# A minibinder at the strand edge of D-aminoacyl-tRNA deacylase

A phenylalanine stands out at this site on bacterial D-aminoacyl-tRNA deacylase, lying between a patch of aliphatic side chains and the edge of a β-sheet. A 64-residue minibinder was modelled against it and then mutated, each design being compared with its parent, the best design up to that point. All structures and binding outcomes were computational estimates, and none was measured.

Target sequence: MRAIIQRVSGASLVTGEQSPCAIGRGIVALVGIEKGDSAASVKRMAERLTGYRIFPDSQGRMNLSLSDINGEILLVPNFTVAADTKKGTRAGFSTAAEPVEGKRLFLALAERLSKYPLRLKTGLFGADMQITLSNDGPVTFILES

Starting binder: GEEFERLRANVLELMEALKAVFGPDEPRFEPEETENESILRVVAKDPDGKPRIVMTIIIRNPDS

The binder's first helix lay across target Ile4, Pro138 and Ile142, while its third strand paired with the target strand running from Met129 to Asn135. Both elements reached that phenylalanine, Phe79.

## The helix face and paired strand

Glu13Gln + Met55Leu gave a better predicted binder. In the helix, Glu13 had rested against target Pro138, whereas glutamine, whose amide can donate hydrogen bonds, bonded to the side chain and backbone of target Thr140. On the strand, Leu55 kept methionine's contacts with target Phe79 and Ile131 and added Met129. Either change could have helped, and both were carried forward.

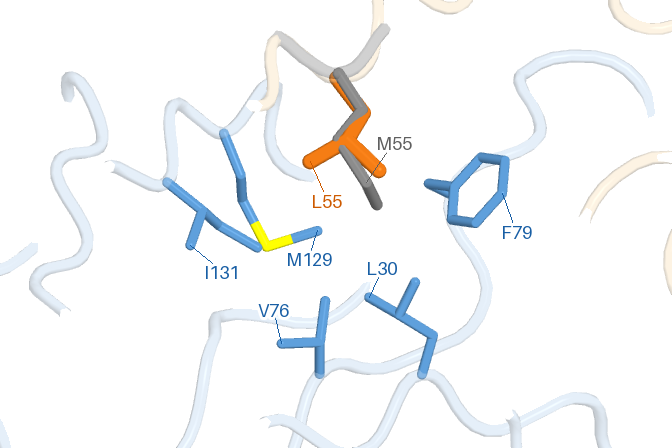
Met55Leu near target Phe79, Met129 and Ile131, with the old side chain gray, the new one orange and target residues blue. Each close-up shows one of several predicted models, with close polar atoms joined by dashes; the text counts only contacts that most of the models share.

Leu18Val + Arg60Met was a poorer predicted binder. The shorter valine in the helix still reached target Ile4 but lost Phe79. At the strand's end, Met60 lay against target Thr132 and Leu133 but lacked arginine's backbone pairing with target Asn135.

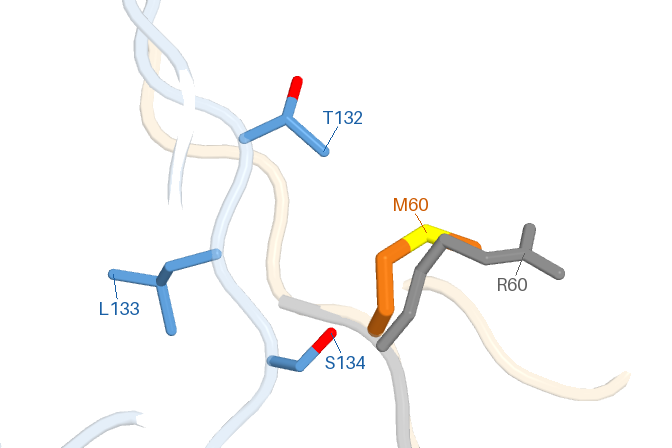
Arg60Met beside target Thr132, Leu133 and Ser134.

## The strand's end and the tail

Arg60Ser + Asn61His + Pro62Asp also made a poorer predicted binder. Ser60 kept its backbone bond to target Leu133 but not to Asn135. In the tail, Asn61's hydrogen bond and Pro62's contact with that same target asparagine disappeared, suggesting that this end had loosened.

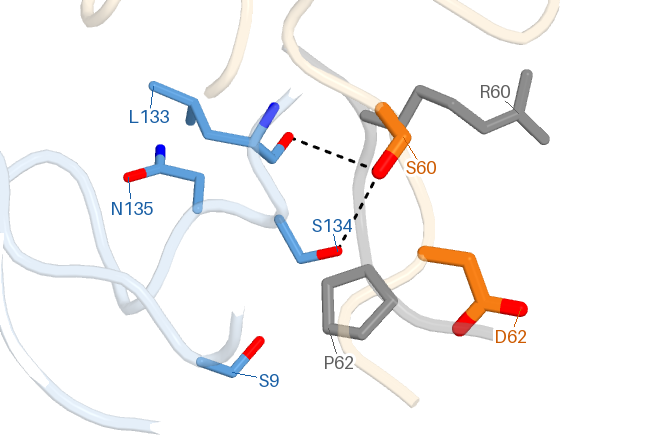
Arg60Ser and Pro62Asp near target Ser9, Leu133, Ser134 and Asn135.

With Pro47Glu + Leu55Met + Arg60Glu, the predicted binder was poorer than its parent. Loop residue Pro47 had only grazed target Lys87, so little contact was lost there. Restoring Met55 gave up target Met129, and Glu60 lost the backbone pairing with target Asn135.

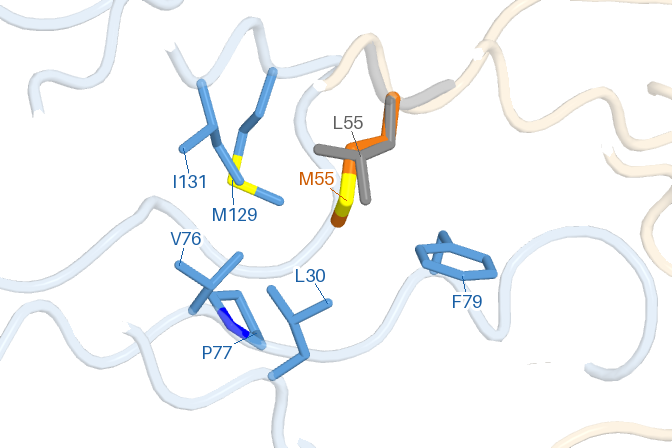
Leu55Met among target Leu30, Phe79, Met129 and Ile131.

Ile58Trp + Asn61Phe produced a poorer predicted binder. Tryptophan preserved the strand pairing and the contact with target Thr132 but, despite its size, lost target Gln130. Phe61 could not reproduce asparagine's side-chain hydrogen bond and merely brushed target Ser134 and Asn135.

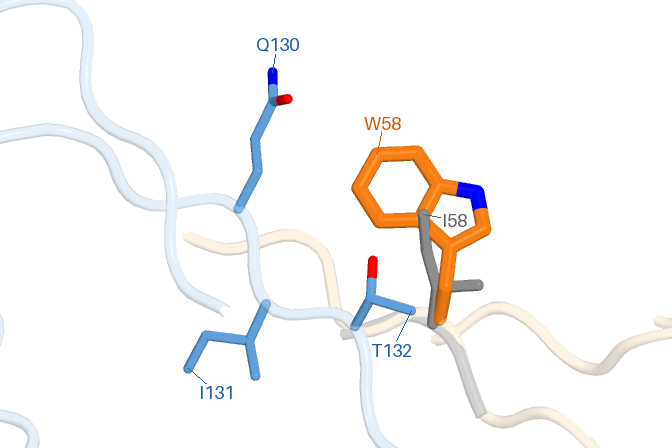
Ile58Trp beside target Gln130, Ile131 and Thr132.

## The hydrophobic patch

Asn10Tyr + Phe22Tyr was a much poorer predicted binder. In the helix, Tyr10 retained a hydrogen bond to target Gln6 but lost the one to Asn135. Tyr22 bonded to target Asn78 and stayed against Phe79, yet left target Ile4 and Gly32, where phenylalanine had sat. The added hydroxyl may have drawn the ring off that nonpolar surface.

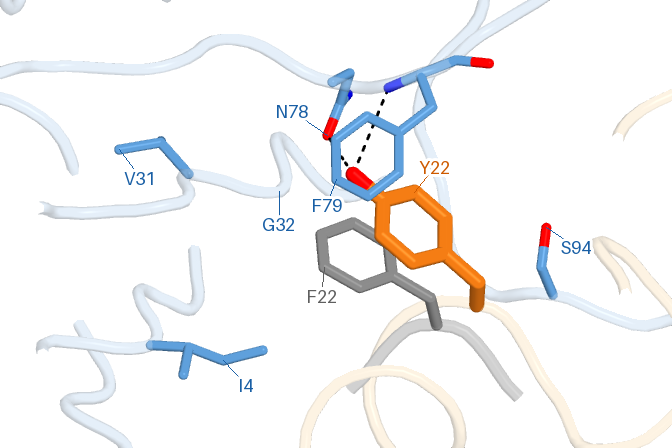
Phe22Tyr among target Ile4, Gly32, Asn78 and Phe79.

Phe22Ala + Ile53Thr + Val54Ser yielded a poorer predicted binder. Ala22 reached none of phenylalanine's partners. On the strand, Ser54 kept its backbone bond to target Met129 but lost Phe79, while position 53 remained marginal. Binder Leu55 also left target Phe79, so that ring lost much of its nonpolar cover.

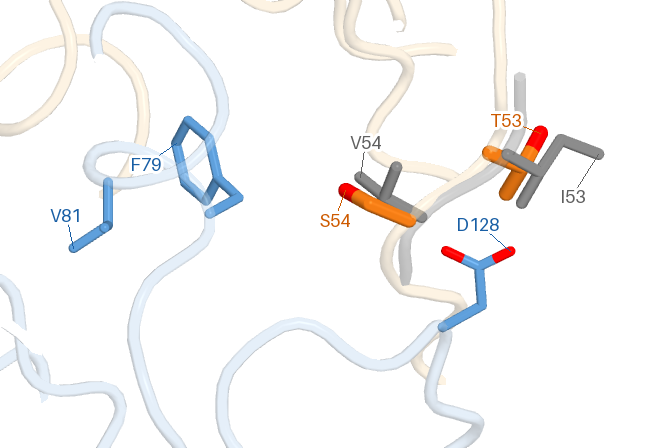
Val54Ser and Ile53Thr near target Phe79, Val81 and Asp128.

Val21Leu + Leu55Ile, conservative as it looked, made a far poorer predicted binder. The pose shifted. Late in the helix, Leu21 kept target Ile4 and gained Leu30 but lost Arg2 and Ile142, while Ile55 lost target Phe79 and Met129. Side-chain shape evidently mattered in addition to hydrophobicity, though the two mutations could not be separated.

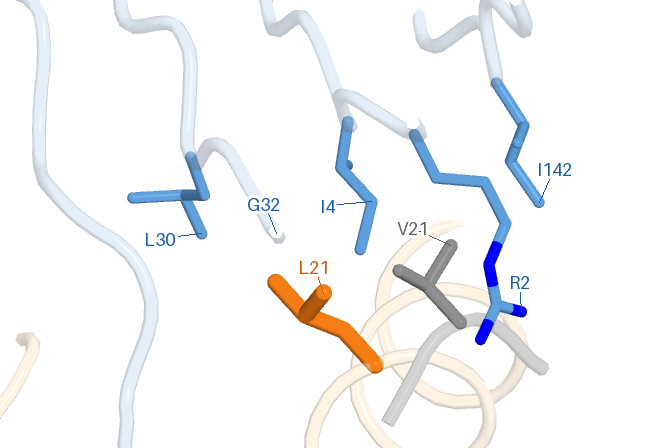
Val21Leu among target Arg2, Ile4, Leu30 and Ile142.

Val21Gln + Arg60Leu was also a much poorer predicted binder, again with a shifted pose. Gln21 left target Arg2, Ile4 and Ile142 altogether, plausibly because a long polar side chain suited valine's niche badly. Leu60, like the earlier replacements there, lost the pairing with target Asn135.

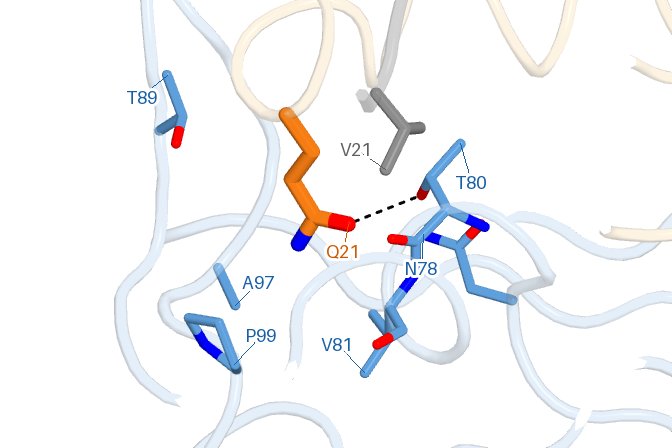
Val21Gln near target Val81, Ala97 and Pro99, with the old binder laid onto the new pose.

## The middle of the strand and the neighbouring helix

Thr56Pro + Ile59Tyr gave a far poorer predicted binder, which could not be placed reliably. Thr56 had made backbone bonds to target Met129 and Ile131, and proline, lacking an amide hydrogen, probably broke that pairing. Tyrosine may also have crowded Ile59's place against target Leu133 and Asn135.

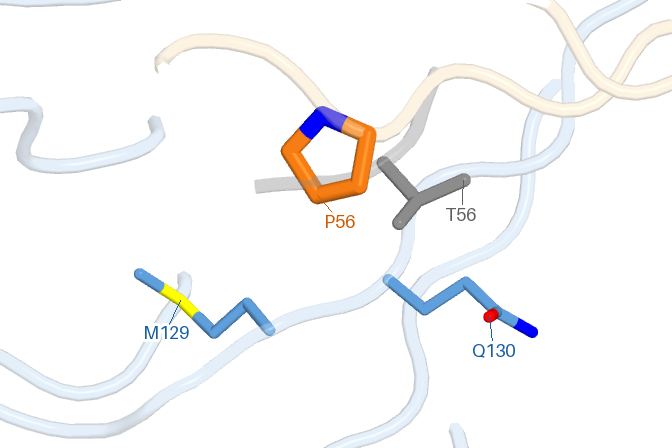
Thr56Pro beside target Met129 and Gln130.

Asn10Thr + Ile58Thr was a better predicted binder and became the parent. Thr10 gave up target Gln6 and Pro138 but kept a hydrogen bond to Asn135 and nestled against it. Thr58 retained the backbone pairing and the contact with target Thr132. It lost target Gln130 just as tryptophan had, so that contact seemed dispensable. A small, β-branched polar residue may suit this strand position.

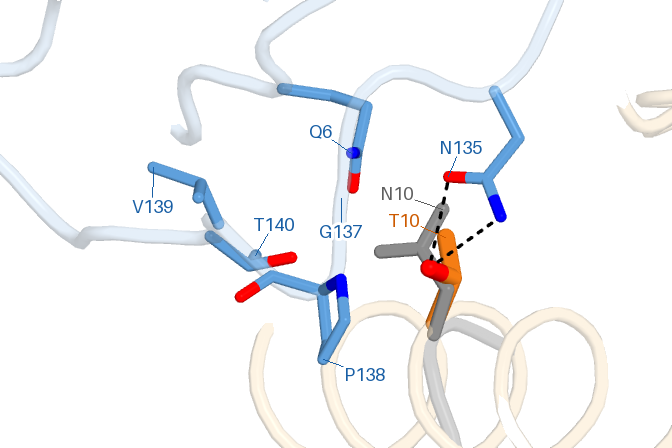
Asn10Thr near target Gln6, Asn135, Pro138 and Thr140.

Gln13Arg + Lys45Leu + Ile57Lys made a much poorer predicted binder, with no dependable docking. In the parent, Gln13 touched target Pro138, Lys45 on the second strand grazed target Ala83, and Ile57 lay against target Leu133. Putting a charge beside that leucine was a plausible cause.

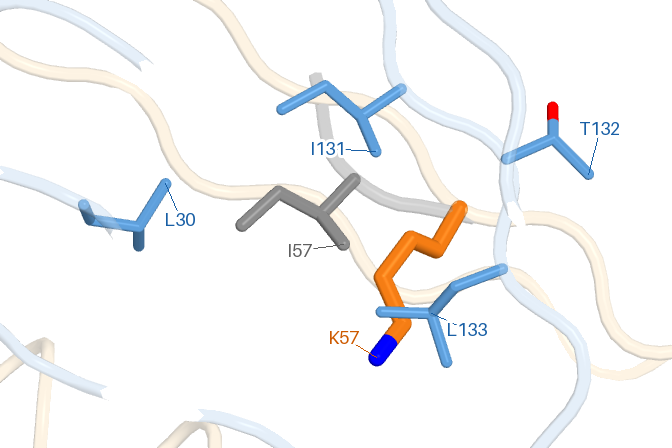
Ile57Lys near target Leu30, Ile131 and Leu133, with the variant laid onto the parent's pose.

Ala17Ser + Ile57Lys likewise gave a far poorer predicted binder without a trustworthy pose. The recurrence strengthened the suspicion against Lys57 but did not isolate it, since serine also brought a hydroxyl to a helix position that had faced target Ile4 and Ile142.

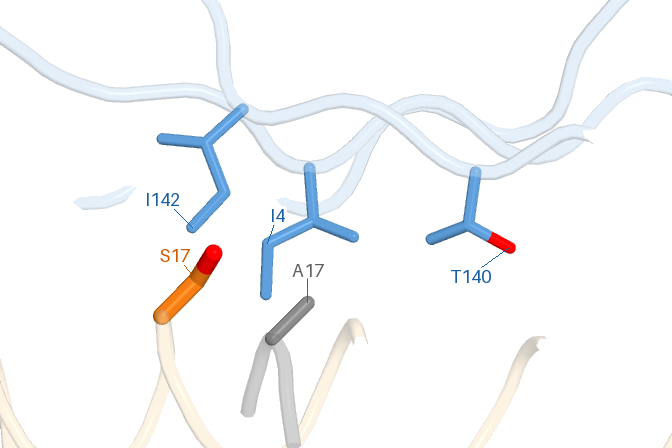
Ala17Ser near target Ile4, Thr140 and Ile142, with the variant laid onto the parent's pose.

Thr56Leu + Asn61Tyr was neither a better nor a poorer predicted binder, and the parent stayed. Leu56 lost target Gln130 but preserved the backbone bonds, which appeared to matter more than the side chain. Tyr61 gave up the hydrogen bond to target Asn135 with no evident net cost.

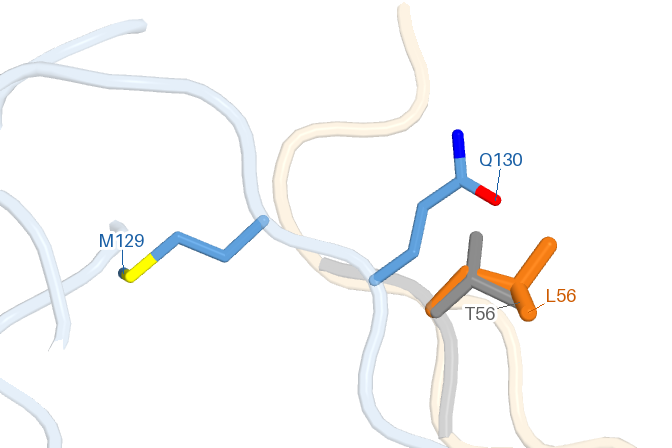
Thr56Leu beside target Met129 and Gln130.

## The rim of the interface

Asp25Leu + Ile53Tyr produced a much poorer predicted binder that could not be docked with confidence. Loop residue Asp25 had only skimmed target Arg90, and Ile53 target Asp128. Those faint contacts did not explain the result; crowding by tyrosine or a disturbed binder fold was possible.

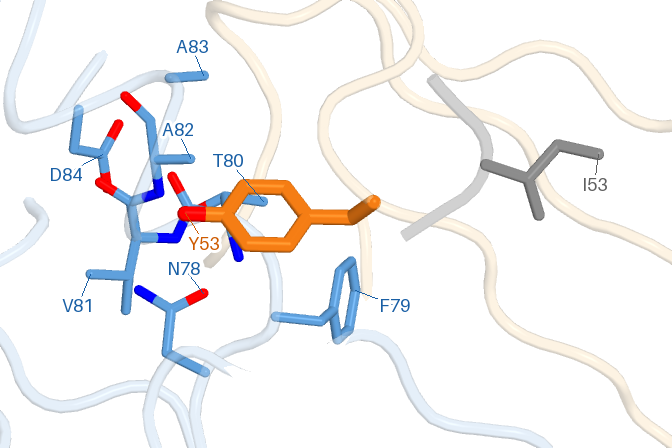
Ile53Tyr near target Phe79 through Asp84, with the variant laid onto the parent's pose.

Ile59Val + Asn61Ser + Pro62Lys made a better predicted binder, and all three were kept. The smaller Val59 still met target Leu133 and Asn135. Ser61 dropped the hydrogen bond to Asn135, while Lys62 reached target Ser9 instead of that asparagine. Along the helix, Leu7, Gln13 and Leu14 picked up target Asn135, Thr140 and Gln6 respectively, perhaps reflecting a better seating.

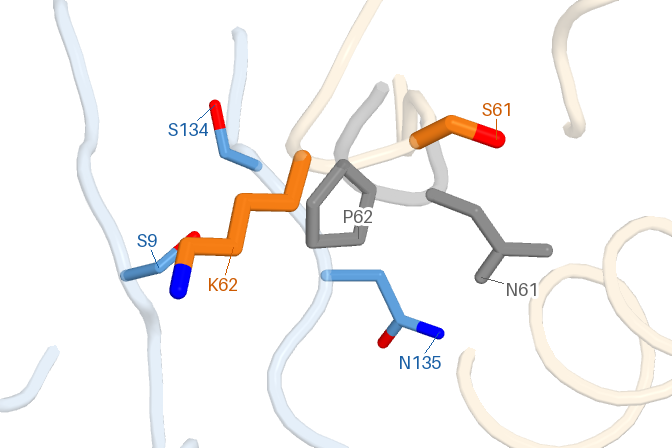
Pro62Lys and Asn61Ser near target Ser9, Ser134 and Asn135.

Val54Pro + Ser64Gln was a poorer predicted binder. Pro54 retained both target Phe79 and the backbone bond to Met129, and the terminal residue stayed clear of the target before and after. The contacts offered no explanation, although proline may have strained the strand.

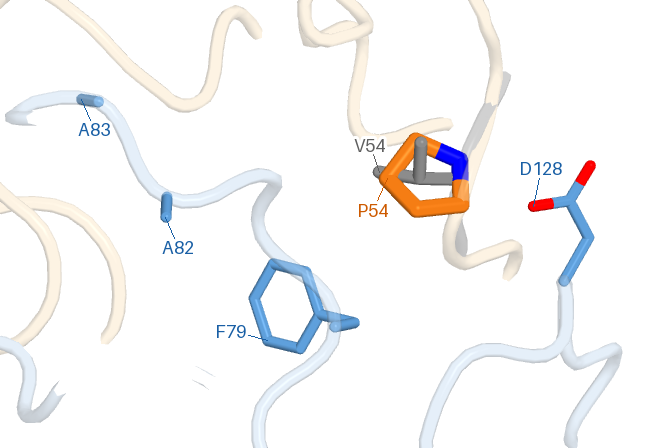
Val54Pro near target Phe79, Ala82, Ala83 and Asp128.

Asp25Glu + Lys45Thr left an essentially equivalent predicted binder and was not adopted. Neither acidic residue at loop position 25 held a lasting contact in this setting, and Thr45 only brushed target Ala83, as lysine had.

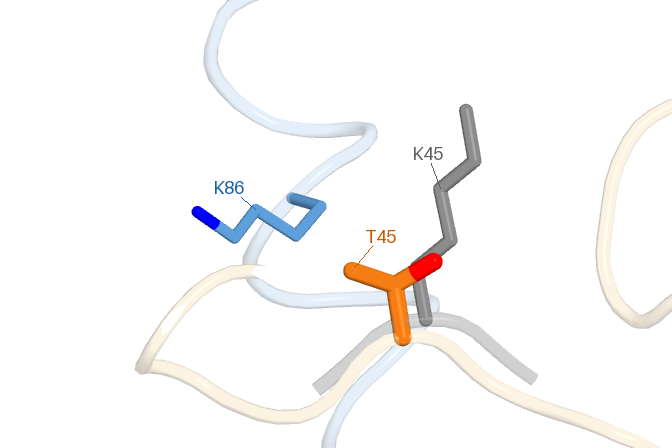
Lys45Thr near target Lys86.

## The assembled interface

The best design combined Asn10Thr + Glu13Gln + Met55Leu + Ile58Thr + Ile59Val + Asn61Ser + Pro62Lys. It was a far better predicted binder than the start, with a confidently modelled interface.

Final binder: GEEFERLRATVLQLMEALKAVFGPDEPRFEPEETENESILRVVAKDPDGKPRIVLTITVRSKDS

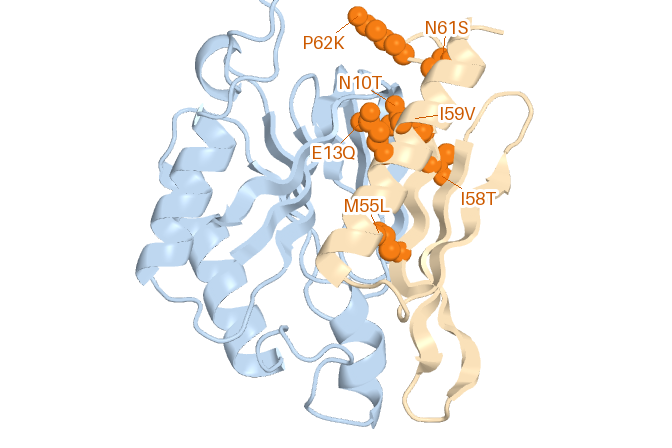
The whole final complex, with the target pale blue, the binder pale orange and side chains that differ from the start as orange spheres.

Because mutations always came in groups, the preferences at single positions remained inferences. The predictions favored nonpolar cover for target Phe79 from binder Leu18, Phe22, Val54 and Leu55, with compact Ala17 and Val21 against target Ile4 and Ile142. Further along the helix face, they favored Thr10 and Gln13 as hydrogen-bonding partners for target Asn135 and Thr140.

They also favored unbroken backbone pairing from binder positions 54, 56, 58 and 60 to the target strand, with nonpolar residues at 57 and 59, threonine at 58 and arginine at 60. Positions 56 and 61 accepted some variety. The changes to avoid, on these predictions, were proline in the paired strand, lysine at 57, bulky aromatics at 10, 53, 58 or 59, and larger or more polar replacements at 17, 21 and 22.